Researcher: The target is flagellar protein FlbD from Micrococcales: MIVVTRLNDRQFAINPDLIERIHVNPDTTLVMVDGAKYIVTESMTEVIDRIAYYRARVIALAHSGAAVDSGPQLGIVSDLDDSADRAEQAVPLRPRKI

The starting antibody Fv, with its heavy (HC) and light (LC) chains each numbered sequentially, is: VH: EVQLVESGGGLIQPGGSLRLSCAASGLTLSLYSSSWVRQAPGKGLEWVSVISYRGDTEYADSVKGRFTISRDNSKNTLYLQMNSLRAEDTAVYYCARGDGDDISWGQGTLVTVSS VL: DIQMTQSPSSLSASVGDRVTITCQASQDIDDWLNWYQQKPGKAPKLLIYDATKLHTGVPSRFSGSGSGTDFTFTISSLQPEDIATYYCQQWYSSRQTFGQGTRLEIK

Computed backbone of the complex, before any changes:
Amino acid sequence: MIVVTRLNDRQFAINPDLIERIHVNPDTTLVMVDGAKYIVTESMTEVIDRIAYYRARVIALAHSGAAVDSGPQLGIVSDLDDSADRAEQAVPLRPRKI
Amino acid sequence: EVQLVESGGGLIQPGGSLRLSCAASGLTLSLYSSSWVRQAPGKGLEWVSVISYRGDTEYADSVKGRFTISRDNSKNTLYLQMNSLRAEDTAVYYCARGDGDDISWGQGTLVTVSS
Amino acid sequence: DIQMTQSPSSLSASVGDRVTITCQASQDIDDWLNWYQQKPGKAPKLLIYDATKLHTGVPSRFSGSGSGTDFTFTISSLQPEDIATYYCQQWYSSRQTFGQGTRLEIK
């Protein structure tokens, strides 16, 4: 989810995986895969940067979560190893950049 | 309720200058894009200019370099500065706030450019 | 600029008739097209947005269809109060141009 602001200054969270395209005419309009249009106060560049940051965070959490879950706890340490039981972190819905 | 009231129209000679105002109530104009649209007597609607939420401006080729769109947030008012006026600029000038399905229009103000 | 070509320029029809107005864009504008009604001495009133969607409070006899370059506006059963000039407008571009208008009269 990323947070964007409508032209009436109201914020909302949007699933960036459902953004089909970003259109500027002259305000930034998010065109959703279902055809809905949201006119937002952010520039096209700001929206793209938020999407990039969101995806980078998801990847970082997936690596960090796996490391933390397998880490230190316990007497288990026992281990050291890599029980990197990474969850399948396909939970966030997002469009692939292609 | 949103209301947009244009003013500043009148009779002017070719080469003259005029400033139109569009006073808004019921919302803050600086939170929206805003446009000027004109209509010559007996003719169709013609887009003139827009100012985006972020302040970016665009102009129709027929007015570019002569007209300037601006807004004053402290007065909640949109402006159109019209310079080097020509007979073909004679029209009713409407202001509009927003676009798509969320658009509001003023009642228009008449500008007549005649010698 | 995206040119919008409207047909016909004027139209006479009887109450109860089906009325069709067309609009053609000089390039693909997807569904970024609005239809307006304007009565003499009044500001334009939005009827249809995004080519096909009925604006709030607009009677269901009004409809729109099309996408890309070819668009149609229809009044299914003409009423006396529908005497007006009708305009298409694209908002695909920041330079949001109009068709030249269609003046509708009752016979």

Modeller: All structures and binding effects here are predicted by computation rather than measured.

Researcher: The first step swaps L to K at HC position 31 and G to F at HC position 98. The leucine rests against target D9, while the glycine has no steady contact. Tighter, looser or the same?

Modeller: Predicted tighter, making this the current lead. HC K31 forms a salt bridge with target D9 and a backbone hydrogen bond with N8, while HC F98 grazes target L7. Charge pairing plausibly helps, but neither swap is tested alone.

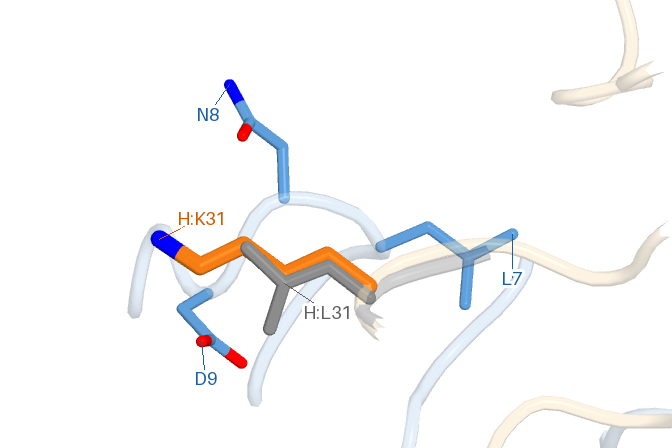
L to K at HC position 31, with the old side chain gray, the new one orange and target L7, N8 and D9 blue. Here and below, any dashes link polar atoms that lie close in one sampled model; the text counts only contacts that most of the models share.

Researcher: LC W32 lies against target H23, N25, T29, V31 and K37. Does W to F at position 32 make the binder stick better?

Modeller: No, predicted binding stays roughly where it was, so the swap is not kept. Phenylalanine holds all those contacts except N25, suggesting one ring is enough.

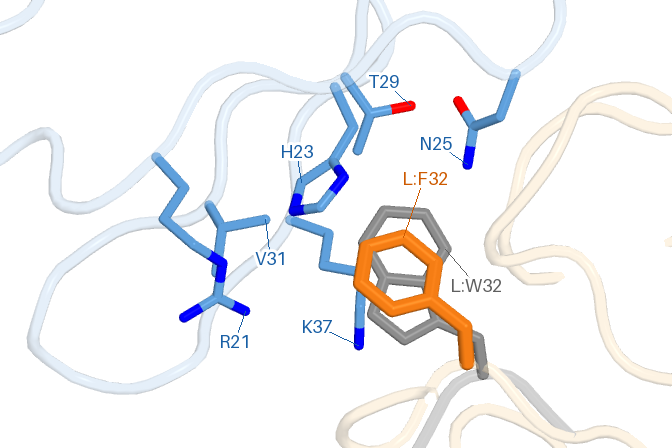
W to F at LC position 32, with target H23, N25, T29, V31 and K37.

Researcher: HC Y53 touches target L7 and T41 and hydrogen-bonds to D9 and, through its backbone, D27. Is Y to V at position 53 predicted to bind more strongly?

Modeller: No, it appears comparable, and tyrosine stays. Valine loses target L7 and D9 but keeps T41 and the backbone bond. New packing against target D27 may compensate.

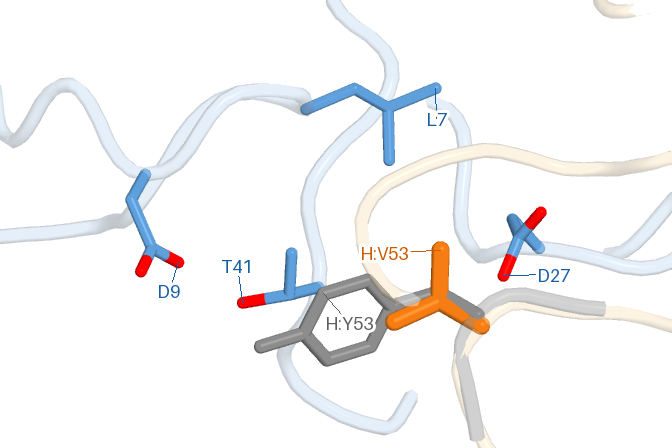
Y to V at HC position 53, with target L7, D9, D27 and T41.

Researcher: HC S52 sits against target P26. What is the verdict on S to E at position 52?

Modeller: Far looser in the prediction. Glutamate still meets the proline, but HC K31 loses target N8 and HC Y53 loses target L7. A larger side chain may displace the neighbouring loops.

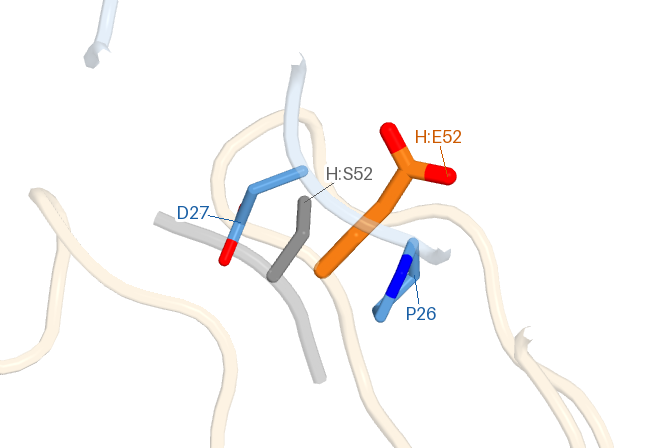
S to E at HC position 52, with target P26 and D27.

Researcher: HC G100 only brushes target I39. Does G to L at position 100 improve binding?

Modeller: Yes, predicted binding improves, and this becomes the current lead. Leucine nestles against target K37 and I39, probably covering nonpolar surface that glycine leaves open. HC D99 also gains a salt bridge with target R6 and contact with L7, though HC S33 loses its hydrogen bond to target D27.

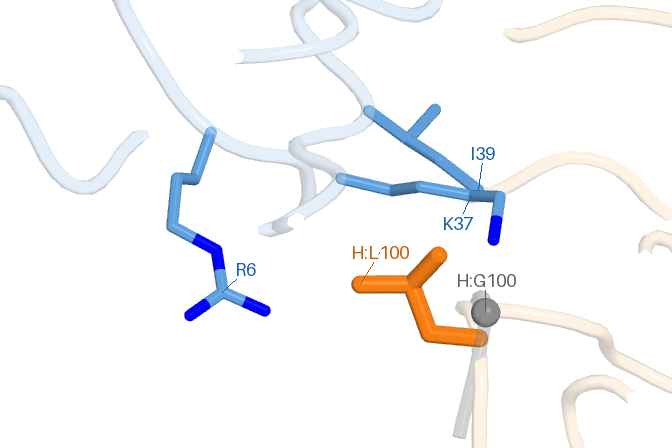
G to L at HC position 100, with target R6, K37 and I39.

Researcher: The next step pairs W to F at LC position 32 with Q to H at LC position 96. The tryptophan covers the patch around target H23, and the glutamine hydrogen-bonds to the backbone of target N25. Is predicted binding stronger?

Modeller: Yes, it appears stronger, and both swaps join the current lead. Histidine keeps that bond, and phenylalanine again gives up target N25. LC Y92 moves its backbone bond from target H23 to N25, and LC W91 gains target T29. Since phenylalanine alone is neutral on the earlier lead, histidine or the combination probably matters.

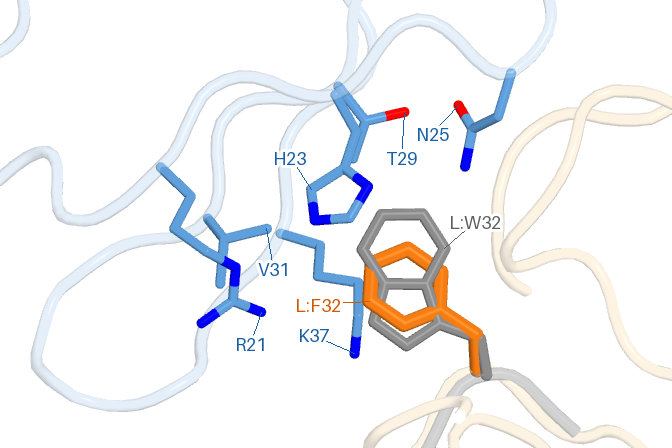
W to F at LC position 32, with target H23, N25, T29, V31 and K37.

Researcher: HC Y32 leans on target L7 and N8. Is Y to W at position 32 tighter, looser or the same?

Modeller: About the same, as modelled, so tyrosine stays. Tryptophan keeps target N8 but loses L7, and its extra area seems to add nothing.

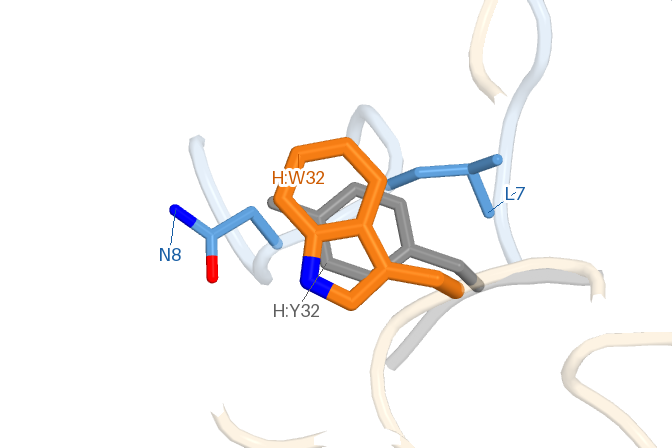
Y to W at HC position 32, with target L7 and N8.

Researcher: HC D99 pairs with target R6 and touches L7. Does D to T at position 99 help the binder stick?

Modeller: No, it makes predicted binding worse. Threonine only skims target I39, and HC K31 loses target N8. A neutral side chain cannot replace the salt bridge, which likely contributes.

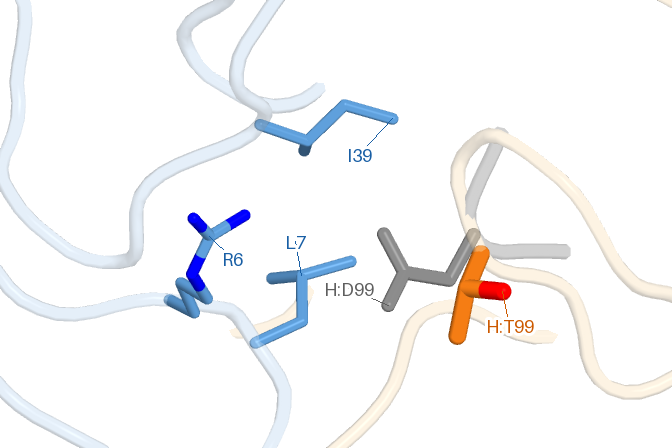
D to T at HC position 99, with target R6, L7 and I39.

Researcher: HC L100 contacts target K37 and I39. Is L to V at position 100 expected to bind more strongly?

Modeller: No, it appears comparable, and leucine stays. Valine keeps both contacts and adds target Y38, while HC F98 loses target I39. Either aliphatic side chain seems to suit this surface.

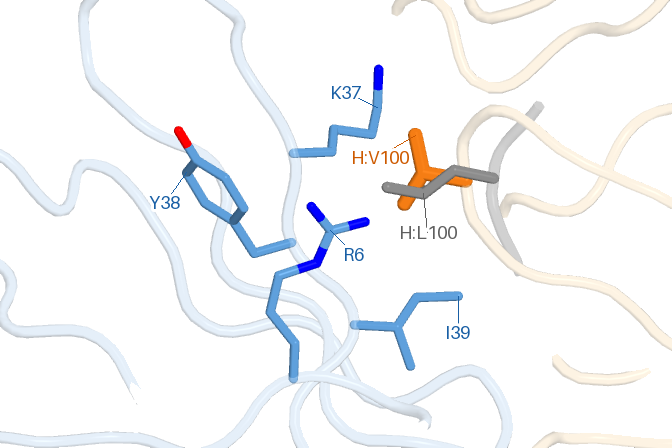
L to V at HC position 100, with target K37, Y38 and I39.

Researcher: Now take Y to I at HC position 53 with D to E at LC position 31. The tyrosine meets target L7, D9, D27 and T41, and the aspartate pairs with target K37. Your verdict?

Modeller: Predicted much looser. Isoleucine lacks the hydrogen bond to target D9, and HC D99 loses target R6 and L7. Those losses may outweigh the glutamate's salt bridges to target R21 and K37, but neither swap can be singled out.

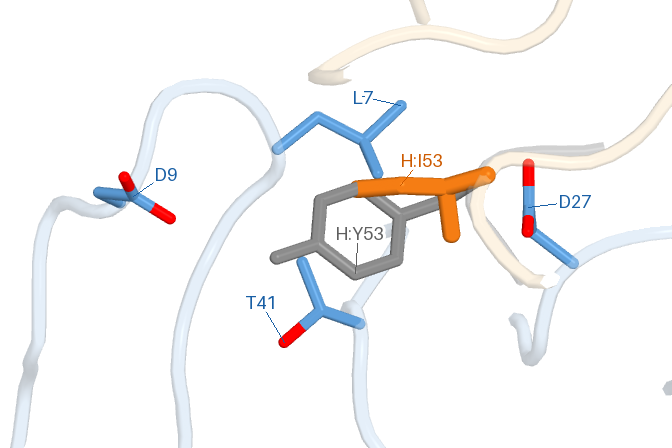
Y to I at HC position 53, with target L7, D9, D27 and T41.

Researcher: Does S to H at HC position 52, where serine touches target P26, improve binding?

Modeller: No, computed binding worsens. Histidine keeps that contact, but HC K31 and HC Y32 both lose target N8. The resemblance to glutamate points to size more than charge.

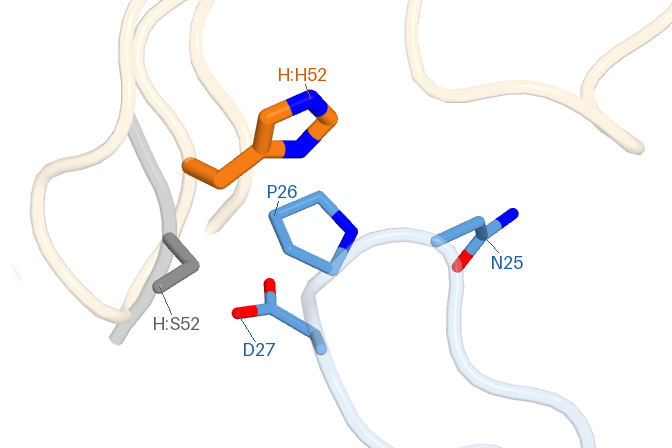
S to H at HC position 52, with target N25, P26 and D27.

Researcher: HC Y32 rests on target L7 and N8, and HC S33 grazes target L7 and D27. With Y to E at position 32 and S to R at position 33, is predicted binding stronger?

Modeller: No, it appears comparable, so neither is kept. Glutamate only brushes target N8, while arginine contacts target D27 and hydrogen-bonds to the N25 backbone. Gains and losses may cancel.

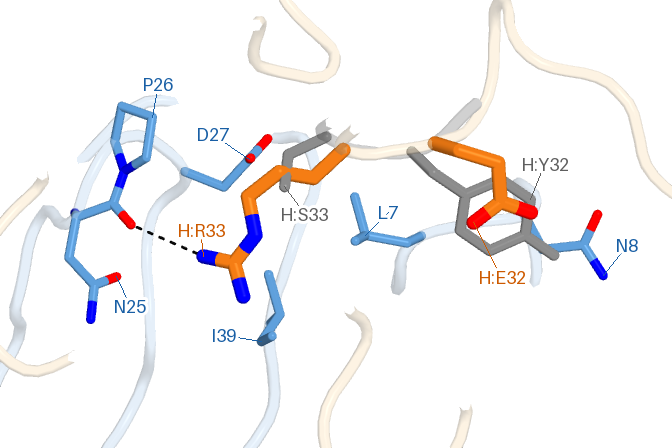
Y to E at HC position 32 and S to R at HC position 33, with target L7, N8, N25 and D27.

Researcher: HC R54 touches target S43, and HC L100 touches target K37 and I39. Tighter, looser or the same with R to Q at position 54 and L to W at position 100?

Modeller: Far looser, by prediction. Glutamine hydrogen-bonds to target E46 and the T41 backbone, but tryptophan keeps only target I39, and HC D99 loses target R6 and L7. The bulky ring may distort its loop, though this step does not separate the swaps.

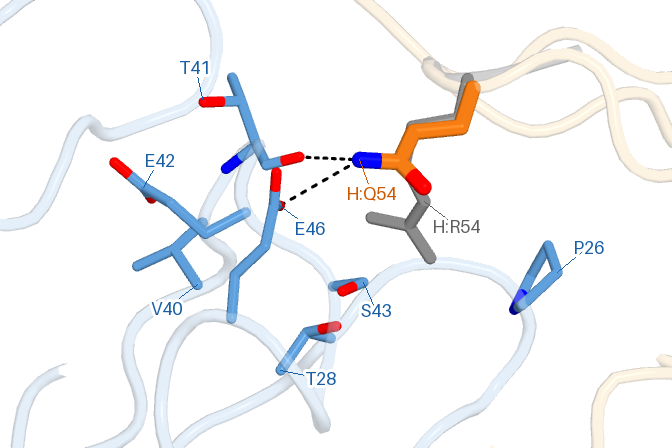
R to Q at HC position 54, with target T41, S43 and E46.

Researcher: LC D31 pairs with target K37, and LC S94 lies against target N25 and P26. Do D to I at position 31 and S to T at position 94 make the binder stick better?

Modeller: No, modelled binding is much worse. Threonine keeps both contacts, but isoleucine hardly reaches target K37, and HC K31 loses its salt bridge to target D9. Losing two charge pairs is a plausible cause.

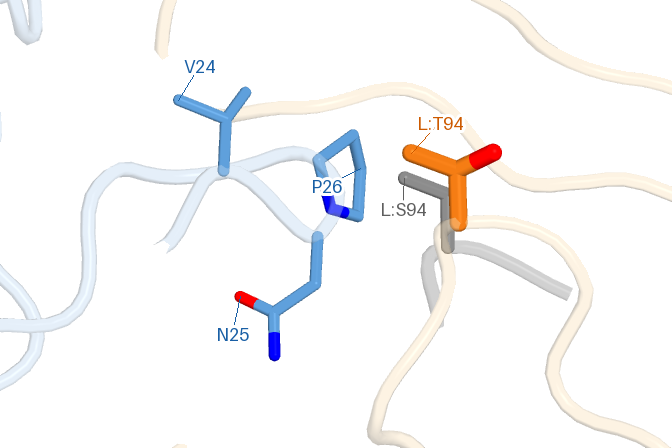
S to T at LC position 94, with target V24, N25 and P26.

Researcher: Consider K to G at HC position 31 with S to D at LC position 94. The lysine engages target N8 and D9, the serine target N25 and P26. Is this variant predicted to bind more strongly?

Modeller: No, it appears weaker. Aspartate preserves the serine's contacts, while glycine only skims target L7 and N8. The missing salt bridge and backbone bond could explain it, although the aspartate may contribute.

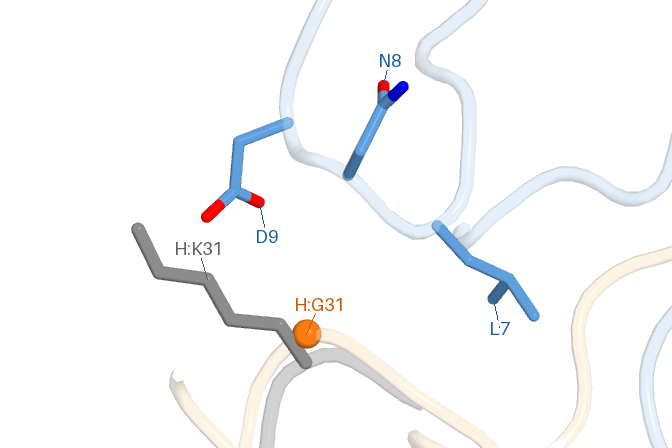
K to G at HC position 31, with target L7, N8 and D9.

Researcher: HC S52 meets target P26, and LC F32 covers target H23, T29, V31 and K37. What is the verdict on S to W at HC position 52 with F to Y at LC position 32?

Modeller: Predicted far looser. Tryptophan spreads over target N25, P26 and D27, but HC K31 again loses target N8, and the tyrosine loses target T29 and V31. Crowding at HC position 52 fits the earlier steps, though either swap could hurt.

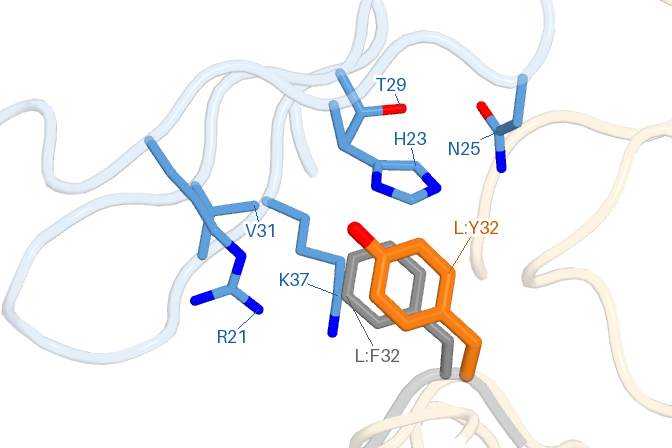
F to Y at LC position 32, with target H23, T29, V31 and K37.

Researcher: LC D30 and LC D50 form salt bridges with target R21 and K37 respectively. Do D to Y at position 30 and D to E at position 50 improve binding?

Modeller: No, predicted binding stays about level, and neither is kept. Tyrosine lies against target R21, and glutamate retains the K37 bridge. The HC loses polar bonds to target R6, N8 and D9, so the contacts do not readily explain this result.

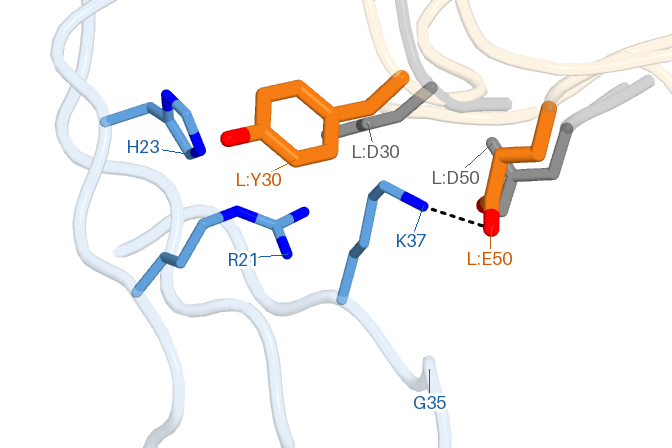
D to Y at LC position 30 and D to E at LC position 50, with target R21 and K37.

Researcher: Which design is best overall?

Modeller: The lead from step six, carrying HC K31, F98 and L100 with LC F32 and H96. It is predicted to bind far better than the start, with a confidently modelled interface: VH: EVQLVESGGGLIQPGGSLRLSCAASGLTLSKYSSSWVRQAPGKGLEWVSVISYRGDTEYADSVKGRFTISRDNSKNTLYLQMNSLRAEDTAVYYCARFDLDDISWGQGTLVTVSS VL: DIQMTQSPSSLSASVGDRVTITCQASQDIDDFLNWYQQKPGKAPKLLIYDATKLHTGVPSRFSGSGSGTDFTFTISSLQPEDIATYYCQQWYSSRHTFGQGTRLEIK

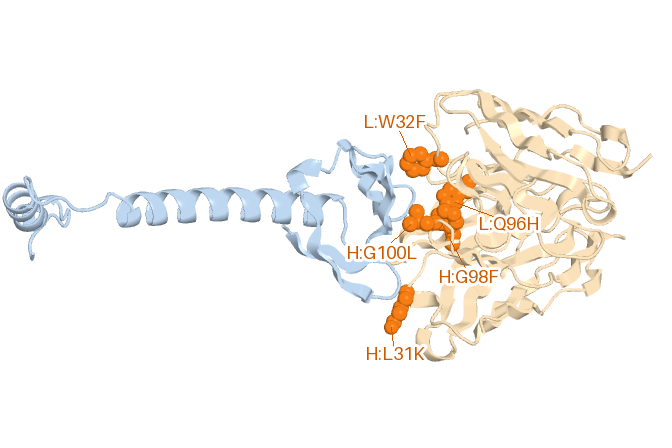
The final complex, with the target pale blue, the binder pale orange and side chains that differ from the start as orange spheres.

Researcher: What does this target want from a binder?

Modeller: The predictions favor matched charges: lysine at HC 31 for target D9, aspartate at HC 99 for target R6, and acidic residues at LC 31 and 50 around target K37. They also favor leucine or valine at HC 100 against target K37 and I39, phenylalanine at LC 32 together with histidine at LC 96 around target H23 and N25, and a small serine at HC 52 beside target P26. HC 32, HC 53 and LC 30 tolerate some change.

They disfavor enlarging HC 52 or removing the charge at HC 99. Less certainly, because the evidence comes from paired swaps, they also disfavor tryptophan at HC 100 and replacing HC K31 or LC D31.